User: The target's only cysteine sits in a loop at the binding site, near a patch of leucines and phenylalanines. The protein is 6-carboxy-5,6,7,8-tetrahydropterin synthase from Coriobacteriales, possibly just one domain, and the binder is a 72-residue minibinder.

Target: MYGLQAEAHFDSAHFLTNYHGKCENLHGHRWRIVATITTENLADGLADNGTSRDMVLDFGAFKRLVAEIADELDHTFLVEEGSLAPSTIAALEAEGFSLTILPFRTTAENLARWIFERLVERSLPVSQVEVDETPNNRAFYSRSPEVAS

Starting binder: GEDEDFQALERIAKQAKDAFKTDEKRFLALFAEFNKARAAFYEKYPDPSEERRAEILIALLKMFFLSAKLNQ

Co-folded model of the target and the binder:
Amino acid sequence: MYGLQAEAHFDSAHFLTNYHGKCENLHGHRWRIVATITTENLADGLADNGTSRDMVLDFGAFKRLVAEIADELDHTFLVEEGSLAPSTIAALEAEGFSLTILPFRTTAENLARWIFERLVERSLPVSQVEVDETPNNRAFYSRSPEVAS
Amino acid sequence: GEDEDFQALERIAKQAKDAFKTDEKRFLALFAEFNKARAAFYEKYPDPSEERRAEILIALLKMFFLSAKLNQ
């Protein structure tokens, strides 16, 4: 197996619904994404005029895609759908805040899976996404080697 | 009461905002003070109005995104 990794950072605030029974426990982090792609074979470069020859894939293109994901989240408030009153959402929007509304509790584990699926949608052979809230609070999502469902 | 304690939170937020451009250390200290005071506010008043929750959240987010500009 061959692999490449790319990382990016984004600054976002979030809170966790029902954490200690309090929704006002808002946290802001400089989050870190580490995406890992793996292949059994290196590219022959035929599709990109030799750019990727003897590489897992074009590292520059891979890094750009990971950075694009981070840029979408950067300087946004990550909000689980339904976790704030409509009047509060309206007030935040009136103040000019950027909101990222997500259909799940905004844990590092869920963000890792969400980012993983975003990279899959862009046709990357991603095998793992790690999301770090802080240097010491790290979570990942990876595909099991052979769990067909 | 609640209004007075909220005004104390707003004063810290205003001081932090004013300090941001000229005194990074003071801004960060005031932001930490705001977070401590905010925690104490919710401990004392666990169910404030929706309007009050939104006001506190807006103040917090403004300071967070100012602090995020320092992450280089």
């Amino acid at each position: 197996m061959y692999g490449l990794q790319a990382e990016a950072h984004f600054d976002s605030a979030h809170f966790l619904t029902n954490y200690h029974g309090k929704c006002e426990n808002l946290h802001g982090h400089r989050w870190r994404i580490v995406a890992t792609i793996t292949t059994e074979n290196l590219a022959d470069g035929l599709a990109d005029n030799g750019t990727s020859r003897d590489m897992v894939l074009d590292f520059g293109a891979f890094k750009r895609l990971v950075a694009e994901i981070a840029d979408e989240l950067d300087h946004t408030f990550l909000v689980e759908e339904g976790s704030l009153a409509p009047s509060t959402i309206a007030a935040l929007e009136a103040e000019g805040f950027s909101l990222t509304i997500l259909p799940f509790r905004t844990t590092a584990e869920n963000l890792a899976r969400w980012i993983f699926e975003r990279l899959v949608e862009r046709s990357l052979p991603v095998s793992q996404v790690e999301v770090d809230e802080t240097p010491n609070n790290r979570a990942f999502y990876s595909r099991s080697p052979e769990v067909a469902s | 009461g609640e209004d007075e304690d909220f005004q104390a939170l707003e004063r810290i937020a205003k001081q932090a905002k004013d300090a941001f451009k000229t005194d990074e250390k003071r801004f960060l200290a005031l932001f930490a003070e705001f977070n401590k005071a905010r925690a104490a506010f919710y401990e004392k008043y666990p169910d404030p109005s929706e309007e009050r929750r939104a006001e506190i959240l807006i103040a917090l987010l403004k300071m967070f995104f100012l602090s995020a500009k320092l992450n280089q």

How does the binder sit?

Expert: Its third helix lies across the site, while its second reaches the target's loop at Glu24. All structures and binding outcomes here are computed, not measured.

User: Each edit changes the best design so far. In the third helix, binder Leu57 rests against target Phe77 and Leu92. Is Leu57Phe predicted to be an improvement?

Expert: No, a large step backward, with no reliable binding arrangement. The ring may be too bulky for this hydrophobic spot.

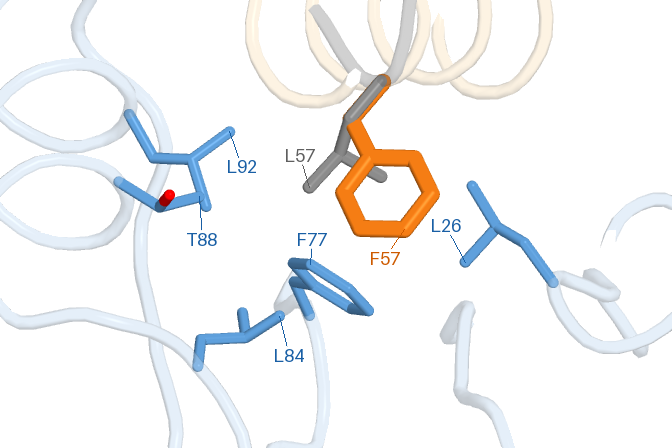
Leu57Phe near target Phe77 and Leu92, with the old side chain gray, the new one orange and target residues blue. Here and below, any dashes link polar atoms that lie close in one sampled model; some don't hold up in repeat predictions, and the text doesn't count them.

User: Early in that helix, binder Glu50 grazes target Ala85 and Thr88, and binder Ala54 sits against Thr88. Is Glu50Tyr/Ala54Gly tighter, looser or the same?

Expert: Much looser, by prediction, and the binder cannot be placed confidently. Glycine may destabilize the helix, or tyrosine may crowd its end.

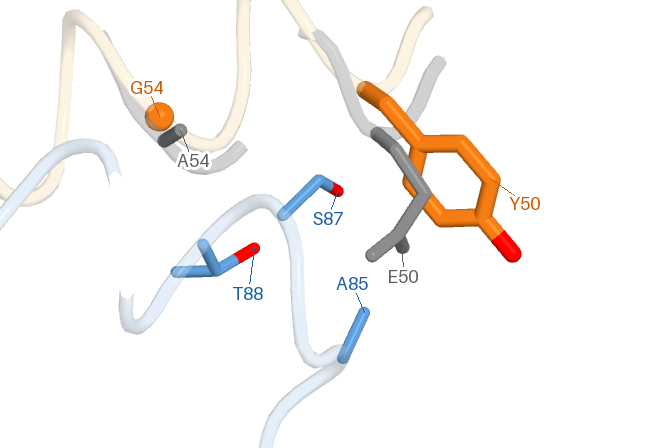
Glu50Tyr/Ala54Gly near target Ala85, Ser87 and Thr88.

User: Binder Phe64 covers target Asp11, Ser12, Ala13 and Gly28. What does Phe64Met do to binding?

Expert: Predicted binding becomes far weaker. Methionine keeps Gly28 but trades the other partners for Leu26 and His27. A flat ring probably covers these strands better than a flexible chain.

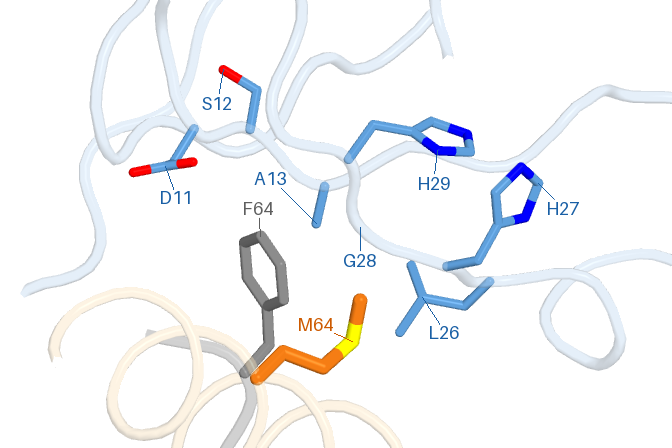
Phe64Met near target Asp11, Ala13, Leu26 and Gly28.

User: Binder Phe65 contacts target His75, Thr76 and Phe97. How would binding shift with Phe65Trp?

Expert: It is expected to weaken. Tryptophan keeps those partners and adds Ser12, while binder Glu50 settles against target Ala85. The contacts don't explain the loss.

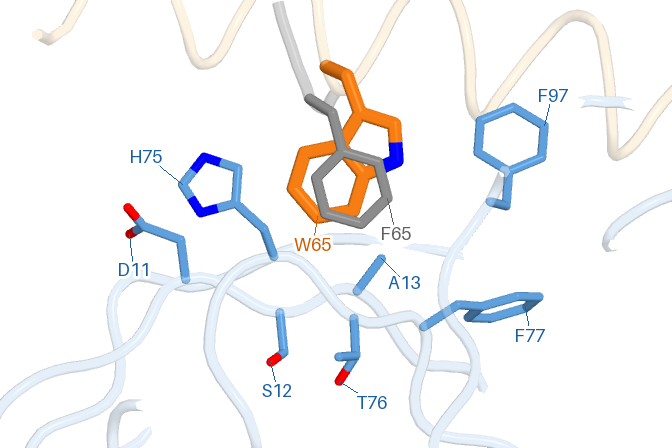
Phe65Trp near target Ser12, His75, Thr76 and Phe97.

User: Binder Leu61 nestles among target Leu26, Phe77 and Phe97. Does changing it along with that same Phe65, as Leu61Tyr/Phe65Asn, cost anything?

Expert: Yes, predicted binding drops. Tyrosine exchanges Leu26 for Ala13 and hydrogen-bonds to the Phe77 backbone, but asparagine only brushes Phe97, and neighboring contacts rearrange. The new bond may not repay the lost hydrophobic packing.

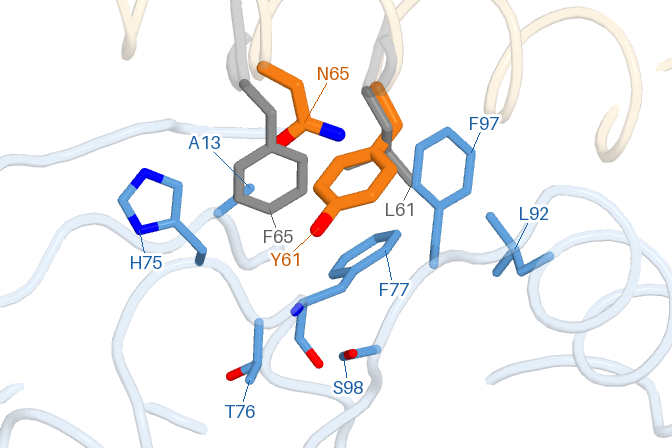
Leu61Tyr/Phe65Asn near target Ala13, His75, Phe77 and Phe97.

User: Leu61Ile/Ala68Val alters that same leucine and binder Ala68, which touches target Asp11. Is it an improvement?

Expert: No, it is predicted to be far worse, without a dependable placement. Both new side chains branch close to the backbone, which could spoil the fit at either position.

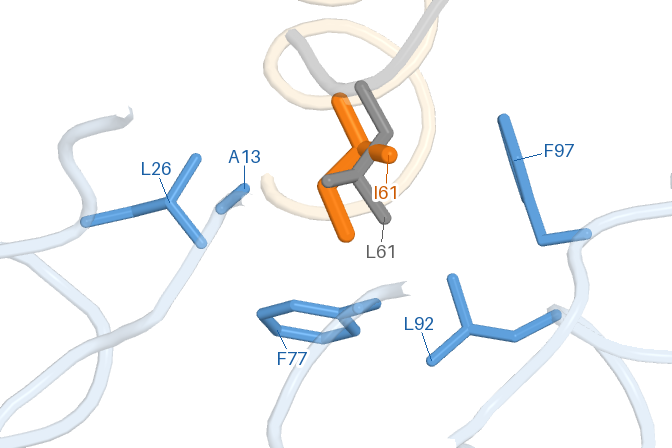
Leu61Ile near target Leu26, Phe77 and Phe97.

User: In the binder's second helix, Asn35 has no steady partner, and Arg38 hydrogen-bonds to the backbone of target Glu24. What is the verdict on Asn35Asp/Arg38Ser?

Expert: Tighter in the prediction, so this becomes the best design so far. Ser38 hydrogen-bonds to target Asn25, and Asp35 lightly touches Asn25 and Leu26. Binder Phe64 gains target His29, although binder Tyr42 loses its packing on Glu24 and Arg53 its salt bridge to it. Short polar side chains may suit this loop, but neither edit can be credited alone.

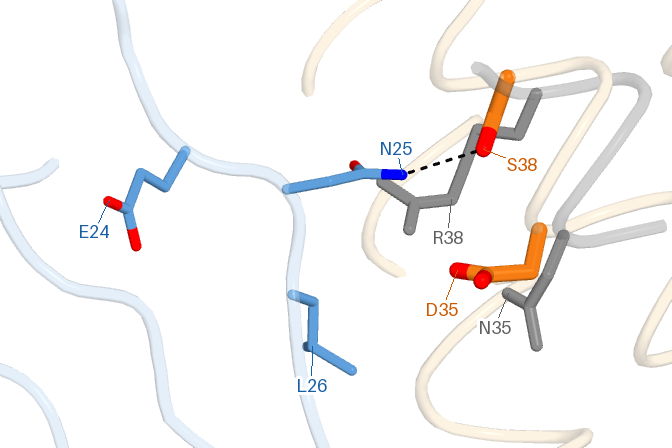
Asn35Asp/Arg38Ser near target Glu24, Asn25 and Leu26.

User: Binder Glu50 now leans on target Ala85, and binder Leu60 on target Leu26. What consequence does Glu50His/Leu60Val have?

Expert: Modelled binding becomes much weaker. Histidine only skims Ala85 and Thr88, valine still reaches Leu26, and binder Ser38 loses its bond to Asn25. Losing the acid at the helix start may matter, as may valine's poor fit in helices.

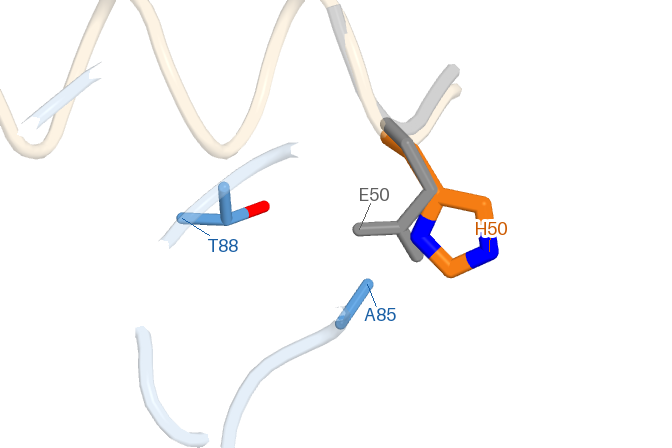
Glu50His near target Ala85 and Thr88.

User: Binder Lys62 forms a salt bridge with target Glu95 and lies against Phe97, while binder Phe64 spans Asp11 to Ala13, Gly28 and His29. How would binding shift with Lys62Asp/Phe64Met?

Expert: It is predicted to weaken greatly. Aspartate gives up the bridge and scarcely reaches Phe97, methionine again moves toward Leu26 and His27, and the Ser38 bond disappears. An acid near Glu95 looks unfavorable, but Phe64Met could explain the drop by itself.

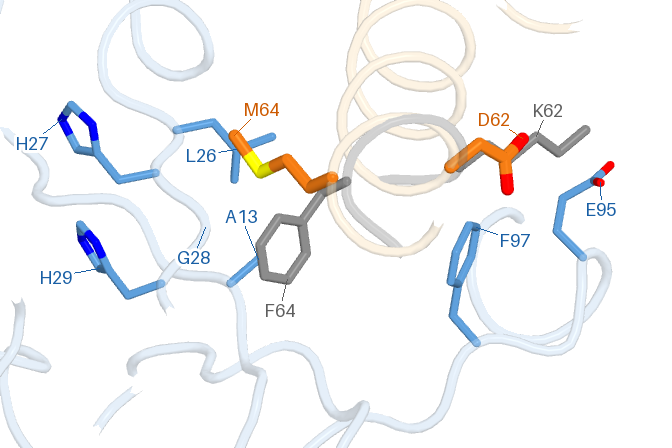
Lys62Asp/Phe64Met near target Leu26, Gly28, Glu95 and Phe97.

User: Binder Leu61 still meets target Leu26, Phe77 and Phe97. Is there a cost to Leu61Ser?

Expert: Yes, a large predicted loss. Serine retains both phenylalanines but misses Leu26, while binder Ile58 picks up target Leu92. A small polar group probably leaves this hydrophobic hollow underfilled.

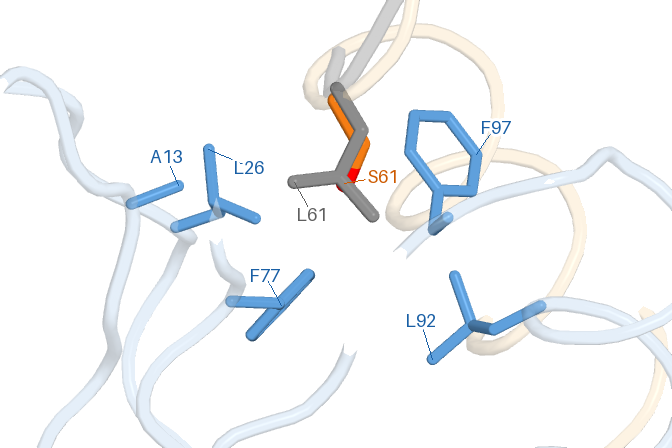
Leu61Ser near target Leu26, Phe77 and Phe97.

User: In the best design so far, binder Leu57 lies against target Leu26. Does Leu57Ile improve on that design?

Expert: Yes, it is a predicted improvement and is carried forward. Isoleucine contacts target Phe77 and Leu92 instead. Given the phenylalanine result, this spot seems to suit a medium-sized aliphatic side chain, with shape deciding the fit.

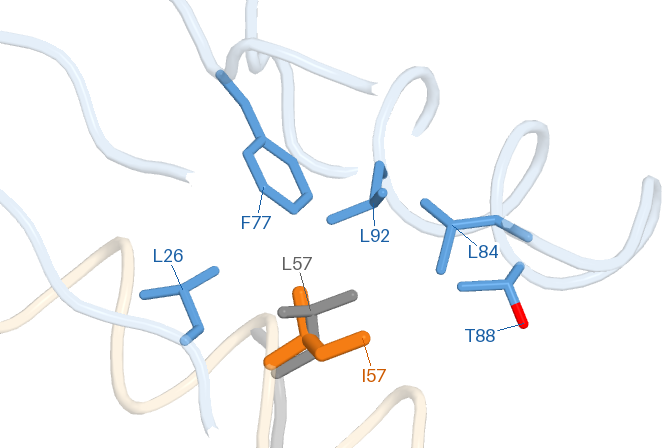
Leu57Ile near target Leu26, Phe77 and Leu92.

User: Binder Arg53 lightly touches target Phe15, Cys23, Ser83 and Leu84, and binder Phe65 meets His75, Thr76 and Phe97. Is Arg53Pro/Phe65Leu tighter, looser or the same?

Expert: Far looser as computed, with no trustworthy bound structure. Proline may distort the third helix, and leucine may cover less than the ring does. Their effects can't be separated.

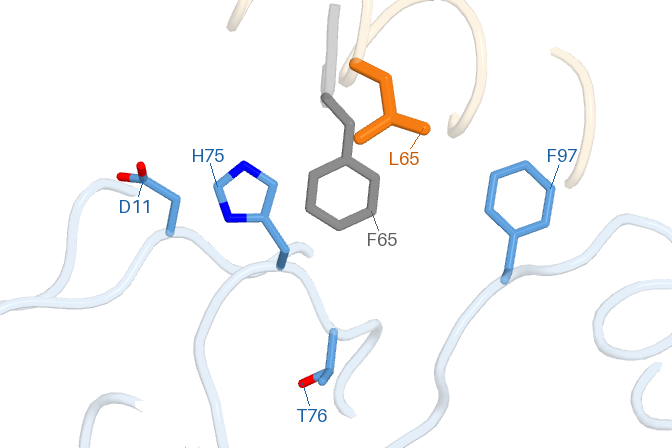
Phe65Leu near target His75, Thr76 and Phe97.

User: Binder Ile56 makes only glancing contact with target Asn25. What follows from Ile56Ser?

Expert: Predicted binding becomes weaker. Serine has no steady partner, and binder Ser38 and Tyr42 both lose Asn25. Isoleucine may help hold the second helix in position against the loop.

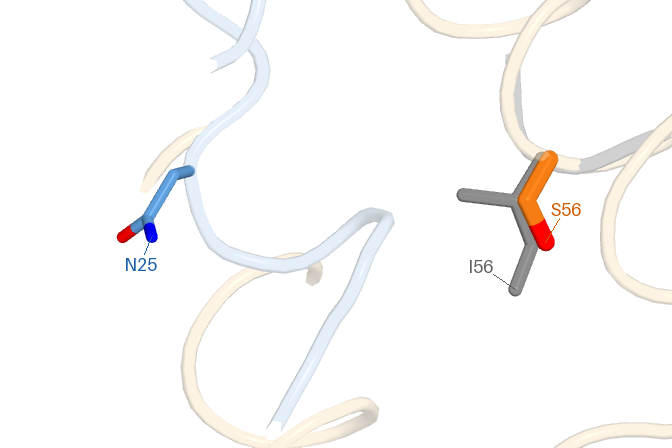
Ile56Ser near target Asn25.

User: Binder Glu50 now contacts target Ala85 and hydrogen-bonds to Thr88, while binder Leu60 rests on Leu26. How would binding shift with Glu50Asp/Leu60Gly?

Expert: It is expected to strengthen, making this the best design so far. Aspartate keeps Ala85 without the Thr88 bond, and glycine hardly reaches Leu26. Elsewhere, binder Asp35 gains two hydrogen bonds to target Asn25, one involving backbone, and binder Tyr42 regains Glu24. Removing bulk may let the loop settle closer, though neither edit is tested alone.

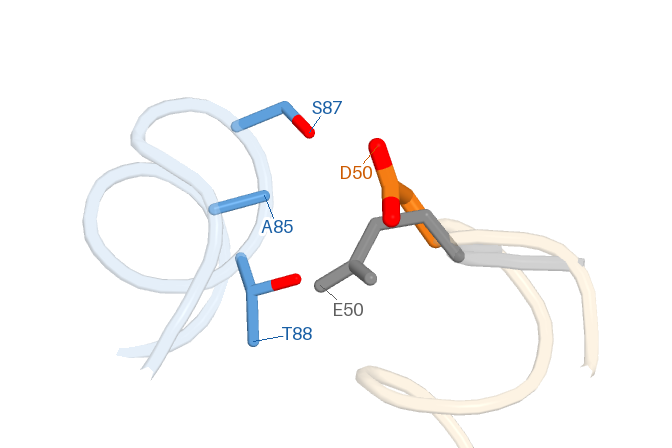
Glu50Asp near target Ala85, Ser87 and Thr88.

User: Binder Leu61 remains among target Leu26, Phe77 and Phe97, and binder Phe64 over Asp11 to Ala13, Gly28 and His29. Does Leu61Thr/Phe64Tyr cost anything?

Expert: Yes, predicted binding falls sharply, and no convincing complex emerges. Threonine may underfill the hollow, as serine seems to, and tyrosine's hydroxyl may lack room.

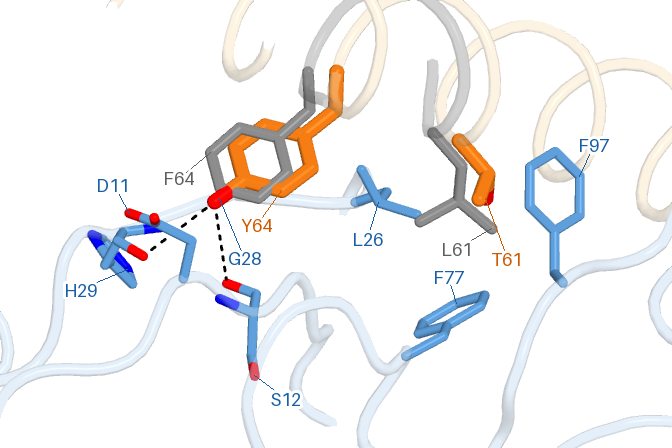
Leu61Thr/Phe64Tyr near target Asp11, Leu26, His29 and Phe97.

User: Ala54His/Leu61Phe replaces the binder alanine against target Thr88 and that same leucine. Is it an improvement?

Expert: No, a large predicted step backward, with the binder's position uncertain. Either ring could overcrowd a closely packed spot.

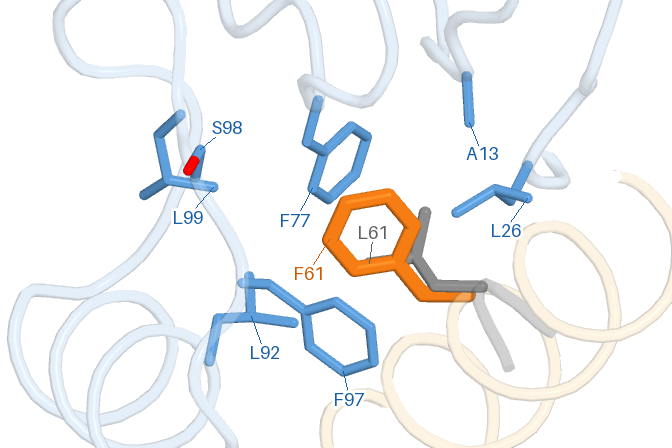
Leu61Phe near target Leu26, Phe77 and Phe97.

User: Which design is best overall?

Expert: The one carrying Asn35Asp/Arg38Ser/Glu50Asp/Leu57Ile/Leu60Gly. It is predicted to bind far better than the start, with a confidently modelled interface.

Its sequence: GEDEDFQALERIAKQAKDAFKTDEKRFLALFAEFDKASAAFYEKYPDPSDERRAEIIIAGLKMFFLSAKLNQ

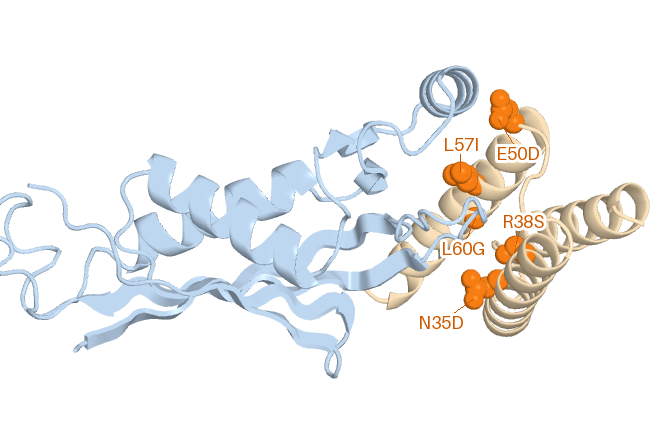
The whole final complex, with the target pale blue, the binder pale orange and side chains that differ from the start as orange spheres.

User: What does this target want from a binder?

Expert: The predictions favor a hydrophobic helix face with closely matched side chains. Binder Ile57 meets target Phe77, Leu84 and Leu92, and Leu61 fits among Leu26, Phe77 and Phe97. Phenylalanine is favored at binder 64, over the strands around Ala13 and Gly28, and at 65, against His75 and Phe97. Alongside them, the best design keeps small alanines at 54 and 68, Ile58 against target Ala91 and Phe97, and a positive Lys62 opposite Glu95.

At the target's loop, the predictions favor short polar residues, binder Asp35 and Ser38, bonding to Asn25, with Ile56 retained nearby and Asp50 paired with Gly60. Binder Tyr42 and Arg53 also hold target Cys23 and Glu24, and binder Glu43 forms a salt bridge with target Lys22.

The predictions argue against phenylalanine at binder 57, serine at 56 or 61, methionine at 64 and tryptophan at 65. Other replacements for Leu61, rings at 50 and proline at 53 also look unfavorable, though they appear only in paired edits.